Scientist: A phenylalanine on a helix is the landmark of this binding site. It belongs to ClpS, the bacterial ATP-dependent Clp protease adapter protein, which hands proteins over to a protease for destruction. Here are the two chains we start from.
Target, ClpS: MKPIIQATNENDDSDEDGSQGGLGTITRDKQELKEPKMYKVLLLNDDYTTMDFVVAVLESIFQKSPSDATRIMLEVHQKGSGLCGVYPKEIAEAKVTAVEFRAQEEDFPLKCIMEEV
Starting binder, 68 residues: SGLTPAQLRRKYRRTLRQIERILAVLIRKLKRMLASGKSSPQAVQDMINVINFVIGAYQKTERRLAAV

Modelled complex:
Amino acid sequence: MKPIIQATNENDDSDEDGSQGGLGTITRDKQELKEPKMYKVLLLNDDYTTMDFVVAVLESIFQKSPSDATRIMLEVHQKGSGLCGVYPKEIAEAKVTAVEFRAQEEDFPLKCIMEEV
Amino acid sequence: SGLTPAQLRRKYRRTLRQIERILAVLIRKLKRMLASGKSSPQAVQDMINVINFVIGAYQKTERRLAAV
Repeated sequence: MKPIIQATNENDDSDEDGSQGGLGTITRDKQELKEPKMYKVLLLNDDYTTMDFVVAVLESIFQKSPSDATRIMLEVHQKGSGLCGVYPKEIAEAKVTAVEFRAQEEDFPLKCIMEEV
Repeated sequence: SGLTPAQLRRKYRRTLRQIERILAVLIRKLKRMLASGKSSPQAVQDMINVINFVIGAYQKTERRLAAV
């Protein structure tokens, strides 16, 4: 089973958690008081992942209605990618991780990426 | 064509360990969000929803392992 690490780049965790214990980590407040950066989360088409699985992912992980999940799945199939939602960094990373885990569990090569808006 | 029972048990046990690692990462992210106080209520709820989904995957995998 492939490791999740390459998909999420878990290194993001290491930067922020120091703020709880170390005095040298208080600087983040200035950055956090401005608008949070938002990320698009996209599913990418491939030749092996089933349409039903893509719909299931959209309903369960992205909380889409059945009609919206179907519409986005068709977009993935027809246009090569489909927008699943727009989220702050931490949420986008969590959703990408969940998709990649779910795809690995079912042996699908489904790819999920995030891009800054 | 399918896996033997022994192979399935090893696969599911490996999957459970992977899910535990993912949950640890997500819970750490949630703790940081709560401690910072800068995440919106919706962002906090979204993270909780992802964590609950992954917990559900853990429970499903446990049931699958028990059924082998």
Which residue is that phenylalanine, and what meets it?

Colleague: It is the target's F101. In the starting model, the binder's T15, I19 and I22 on helix 1 and A57 on helix 2 pack against it. Around that greasy patch sit charged target residues, including E90, E93, K95, R102 and E105. Keep in mind that every structure and outcome we discuss is a computer prediction; no assay stands behind any of it.

Scientist: Start with helix 1. Does V to R at position 25 impair binding of this binder to the target?

Colleague: Yes, binding is predicted to be impaired, by a wide margin. V25 has no steady contact with the target in the parent sequence, and with R25 the model no longer settles on a trustworthy pose. The contacts don't explain the drop; perhaps a bulky charge is simply poorly tolerated where a small greasy side chain was. The parent sequence stays.

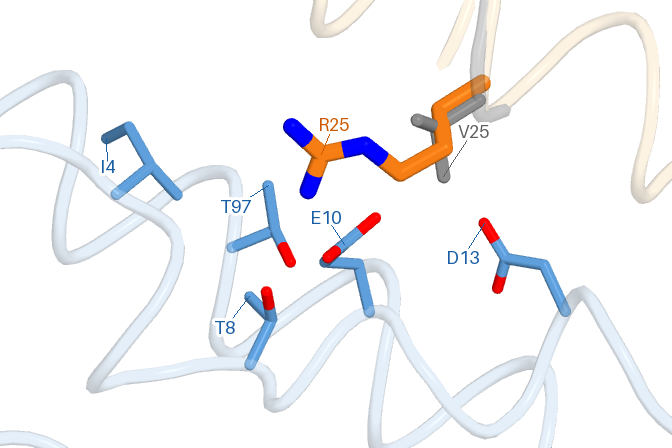
V to R at position 25, with the old side chain gray, the new one orange and the target's residues, including D13 and T97, blue; the variant is laid onto the earlier pose. Dashes in these pictures mark polar contacts in a single prediction; the text follows the consensus of the predictions, so the two can differ.

Scientist: Is the I to V variant at position 22 an improvement over the parent sequence for binding the target?

Colleague: No, it's a large step backward in the predictions. I22, on helix 1, packs against the target's T97 and F101. V22 is just as greasy but smaller, and the model loses its confident placement. A likely reason is that the shorter side chain fills less of the space beside F101. We keep I22.

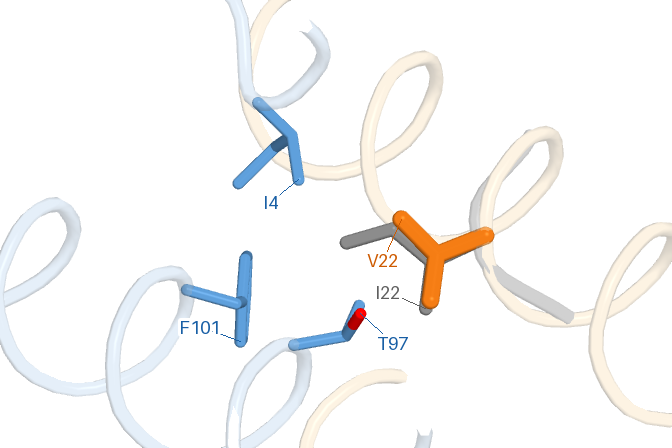
I to V at position 22, laid onto the earlier pose, with the target's T97 and F101.

Scientist: Real talk, is the pair I to E at position 19 and K to Q at position 38 bad news for binding?

Colleague: Yes, predicted binding suffers badly. I19, on helix 1, packs against the target's F101; K38, in the loop between the helices, rests against the target's E32. The variant gives no dependable pose. Putting a negative charge against an aromatic ring is a plausible culprit, but K38 also loses its positive charge near an acid, and nothing here separates the two. Neither substitution is kept.

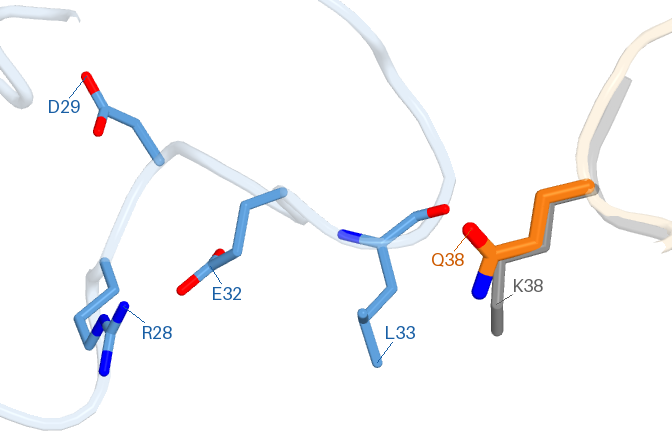
K to Q at position 38, with the target's D29 and E32 among the residues drawn.

Scientist: Back to position 22. Could you give me your best estimate of whether I to W there strengthens, weakens or preserves binding to the target?

Colleague: Weakens, by this estimate, and strongly. I22 touches T97 and F101 on the target, and W22 leaves the model without a reliable pose. Tryptophan is greasy and aromatic, so polarity is not the obvious problem; it may be too large for the space. With valine also predicted to do poorly, isoleucine's size seems to suit this spot. The parent sequence is unchanged.

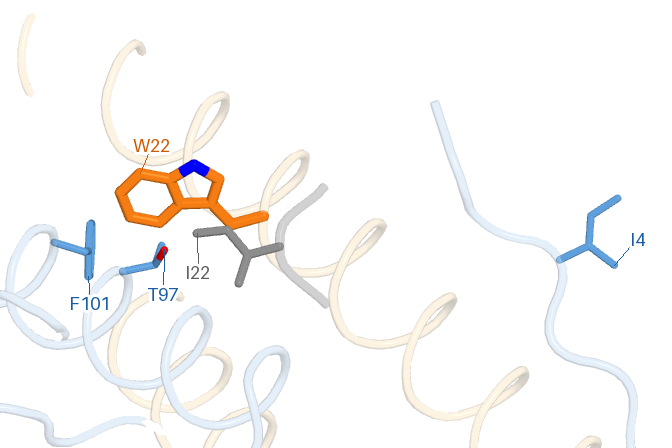
I to W at position 22, with the target's T97 and F101.

Scientist: Does K to V at position 11 impair binding of this binder to the target?

Colleague: Yes, a large loss is predicted. K11, near the start of helix 1, forms a salt bridge with the target's D107. V11 has no charge to offer that acid, and the modelled pose becomes unreliable. Losing the charge pair is a reasonable inference, though the drop looks large for a single salt bridge. K11 stays.

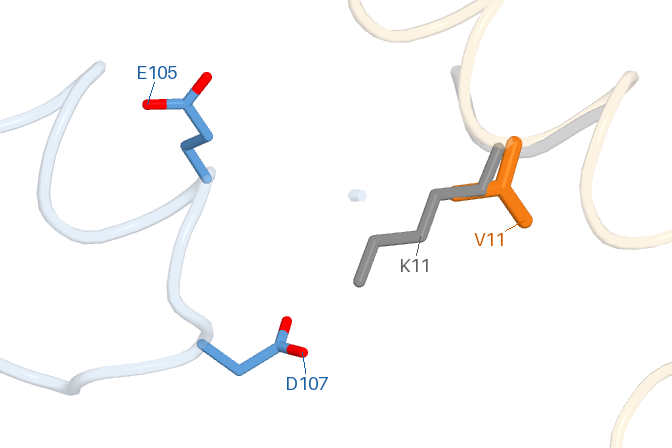
K to V at position 11, laid onto the earlier pose, with the target's E105 and D107.

Scientist: Is the K to Q variant at position 29 an improvement over the parent sequence for binding the target?

Colleague: No, it's predicted to be far worse. K29 sits midway along helix 1 and pairs with the target's E93. Q29 is still polar but neutral, so it can't make a salt bridge, which may be why the model finds no convincing pose. We carry on with K29.

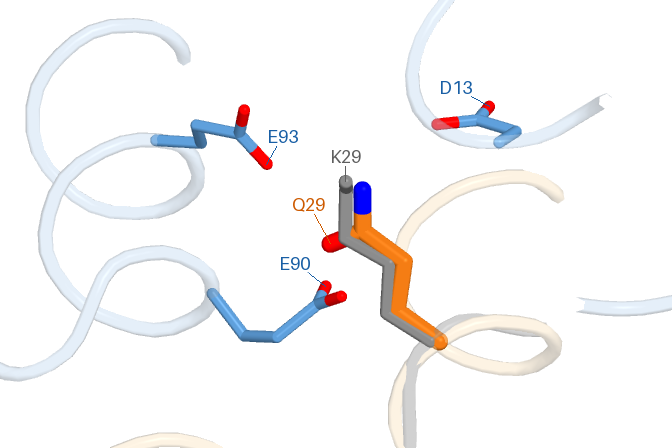
K to Q at position 29, laid onto the earlier pose, with the target's D13, E90 and E93.

Scientist: Real talk, is V to K at position 25 bad news for binding?

Colleague: Yes, predicted binding falls sharply. As with R25, a side chain with no steady target contact becomes a long, positively charged one, and the pose can't be trusted. Two different basic residues now do poorly here, which fits the idea that the position disfavors charge, though no contact shows why. V25 remains.

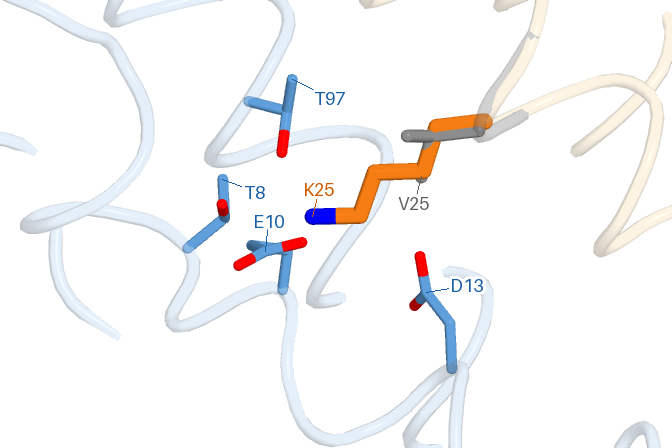
V to K at position 25, laid onto the earlier pose, with target residues including E10 and D13.

Scientist: Could you give me your best estimate of whether R to K at position 28 together with A to L at position 43 strengthens, weakens or preserves binding to the target?

Colleague: Weakens, by this estimate, and by a lot. R28, on helix 1, has no steady contact with the target. A43, near the start of helix 2, only grazes P88 and I91. The variant yields no confident placement. R to K keeps the positive charge, so the bulkier leucine is the easier suspect, but the pair was tried together and the blame can't be assigned. Both revert.

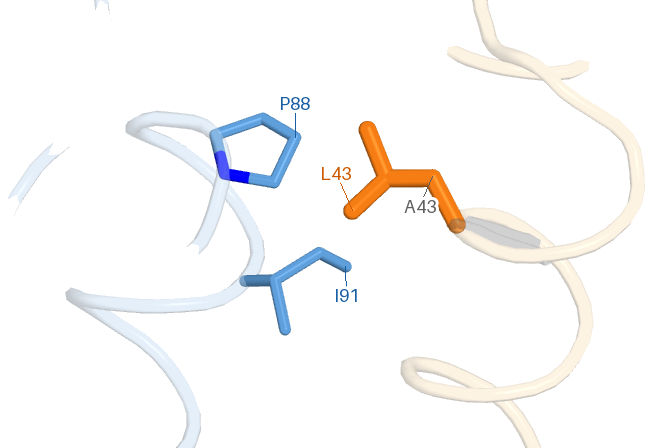
A to L at position 43, laid onto the earlier pose, with the target's P88 and I91.

Scientist: Does R to W at position 64 impair binding of this binder to the target?

Colleague: Yes, severely, according to the model. R64, toward the end of helix 2, makes a salt bridge with the target's E106. W64 replaces that positive charge with a large neutral ring, and the pose is no longer dependable. The lost charge pairing probably contributes. R64 is retained.

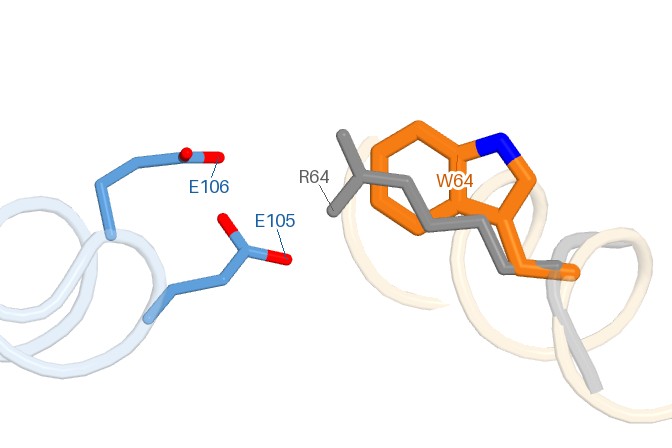
R to W at position 64, laid onto the earlier pose, with the target's E105 and E106.

Scientist: Is the D to V variant at position 46 an improvement over the parent sequence for binding the target?

Colleague: No, it's a big step backward by prediction. D46, on helix 2, lies against the target's I91. A greasy valine might be expected to suit an isoleucine better, yet the model loses its confident pose. The listed contacts don't explain that, so D46 stays on the evidence of the outcome alone.

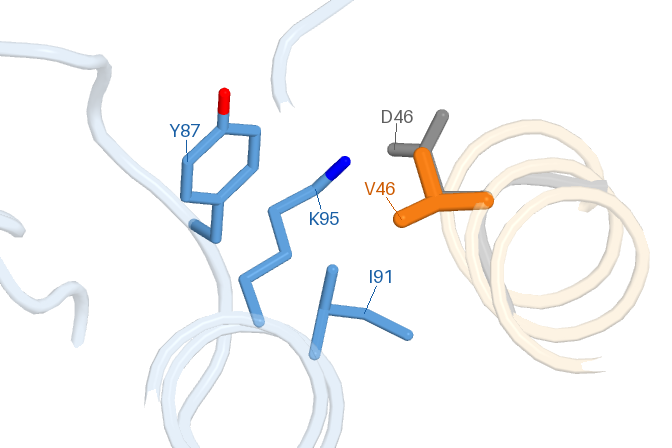
D to V at position 46, laid onto the earlier pose, with the target's Y87, I91 and K95.

Scientist: Real talk, is Y to K at position 58 bad news for binding?

Colleague: No, good news: predicted binding rises by a large margin. Neither Y58 nor K58, on helix 2, has a steady target contact. The whole pose shifts instead. The binder's K60, which started near the like-charged R102, now pairs with the target's E105, while K11 loses D107, K38 loses E32 and R64 loses E106. One salt bridge gained for two lost doesn't account for the gain. K58 joins the parent sequence.

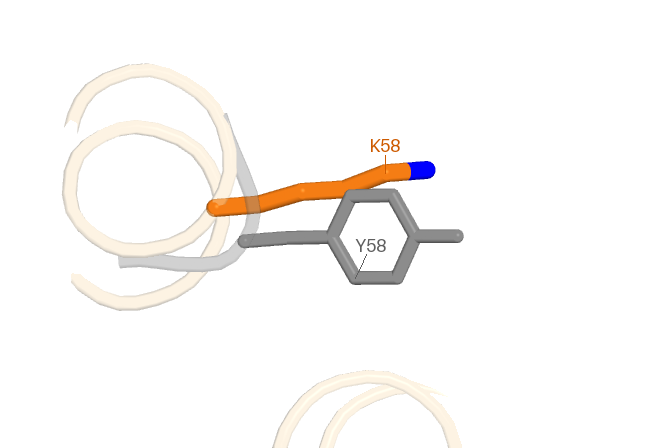
Y to K at position 58, where no target residue is close enough to be drawn.

Scientist: With K58 in place, could you give me your best estimate of whether N to D at position 49 plus E to Q at position 62 strengthens, weakens or preserves binding to the target?

Colleague: Strengthens, by this estimate, plainly though less dramatically. Both positions are on helix 2. Residue 49 just brushes the target's Q63 before and after, and residue 62 has no steady target contact either way. The pose shifts again, but the contacts give no reason for the gain, and the two substitutions can't be credited separately. Both are carried forward.

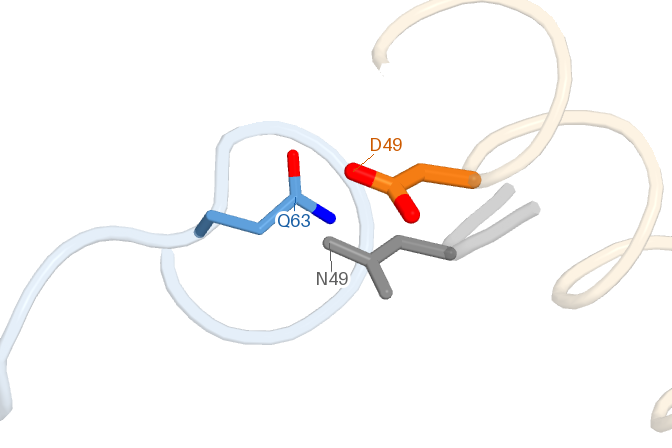
N to D at position 49, with the target's Q63.

Scientist: Does A to G at position 43 impair binding of this binder to the target?

Colleague: Yes, a large loss is predicted. A43 touches P88 and I91 only lightly, so little direct contact is at stake, yet G43 leaves no reliable pose. Glycine makes helices more flexible, which may matter near the start of helix 2. The parent sequence keeps A43.

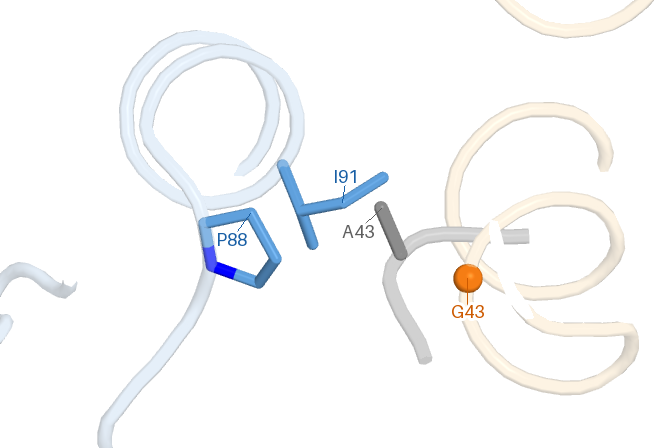
A to G at position 43, laid onto the earlier pose, with the target's P88 and I91.

Scientist: Is the V to F variant at position 54 an improvement over the parent sequence for binding the target?

Colleague: Yes, a plain improvement in the predictions. V54, on helix 2, has no steady target contact; F54 packs against T97, A98 and F101. A larger aromatic side chain can reach and cover this greasy patch, which probably helps. The pose also shifts: T15 gains a hydrogen bond to E105 and F53 gains contact with F101, while I22 loses F101, M33 loses I91 and F53 loses S60. F54 is carried forward.

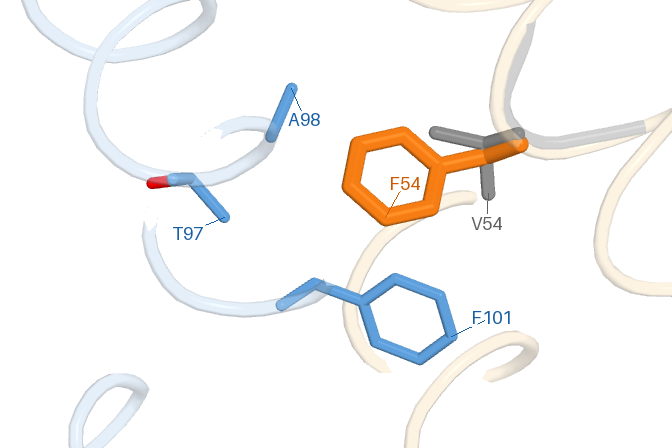
V to F at position 54, the old binder laid onto the new pose, with the target's T97, A98 and F101.

Scientist: Real talk, is the pair L to Y at position 26 and F to Y at position 53 bad news for binding?

Colleague: No, it's neutral news: predicted binding is about the same. On helix 1, L26 packs on A94; Y26 keeps that and adds packing and a hydrogen bond with T97. On helix 2, F53 touches I61, A98, F101 and R102, and Y53 loses only F101. Elsewhere, I22 loses T97, K29 loses its salt bridge with E93, and M47 loses E90. Gains and losses may roughly cancel. With no clear advantage, the parent sequence stands.

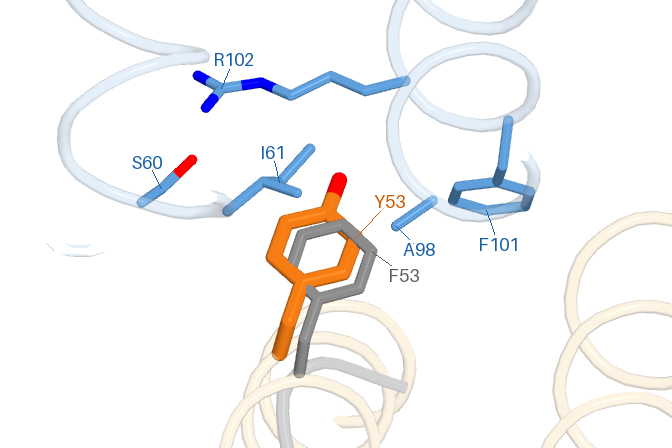
F to Y at position 53, with target residues including I61, A98, F101 and R102.

Scientist: Could you give me your best estimate of whether Q to E at position 59 and Q to E at position 62 together strengthen, weaken or preserve binding to the target?

Colleague: Preserve it, by this estimate; any difference is too small to call. Both positions, on helix 2, lack steady target contacts before and after. The pose shifts and T15 loses its hydrogen bond to E105, apparently at little cost. That fits two side chains that don't take part directly. The parent sequence is kept.

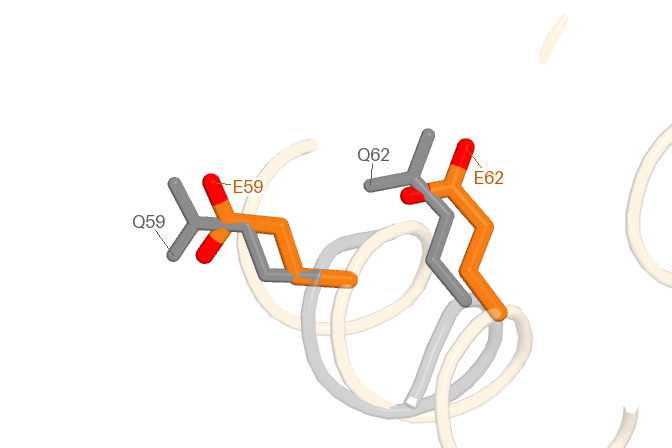
Q to E at positions 59 and 62, where no target residue is close enough to be drawn.

Scientist: So which design is the overall best?

Colleague: The parent sequence as it now stands, with K58, D49, Q62 and F54. It is predicted to be far better than the start, with a confident modelled interface.
Final binder: SGLTPAQLRRKYRRTLRQIERILAVLIRKLKRMLASGKSSPQAVQDMIDVINFFIGAKQKTQRRLAAV

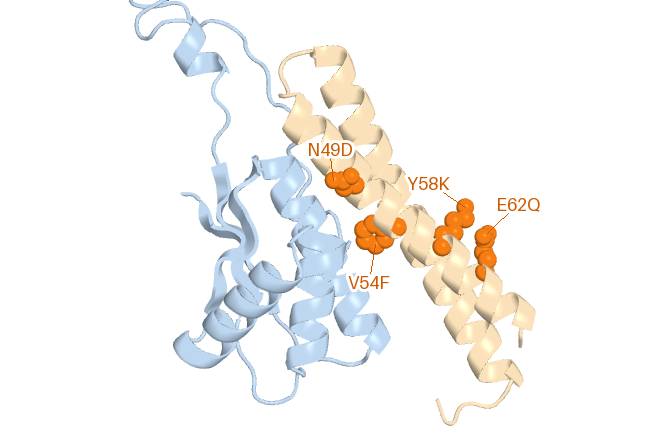
The whole final complex, with the target pale blue, the binder pale orange and the side chains that differ from the start shown as orange spheres.

Scientist: What does this target want from a binder?

Colleague: The predictions favor a greasy surface on two helices, laid along the target's A94, T97, A98 and F101. On helix 1, I19, I22 and L26 supply it. Position 22 favors isoleucine over both smaller valine and larger tryptophan. An acid at 19 looks risky, though it was tried only alongside K38Q. On helix 2, M47, V50, F53, F54 and A57 carry the contact, and F54 is the clearest gain from added aromatic bulk. Tyrosine at 26 and 53 together looks tolerable.

Around that core, charge should complement the target. K29 faces E93, and neutral glutamine there is predicted to hurt, although the tyrosine pair loses that salt bridge without an evident penalty. K11 and R64 are less certain: replacing them hurts in the starting design, yet the final one does without their salt bridges.

Some positions matter without an explanation from contacts. The predictions favor keeping V25 free of positive charge, D46 acidic rather than valine, and A43 as alanine: glycine fails there alone, leucine only in a pair. K58 helps greatly, and D49 with Q62 helps as a pair, but why remains open.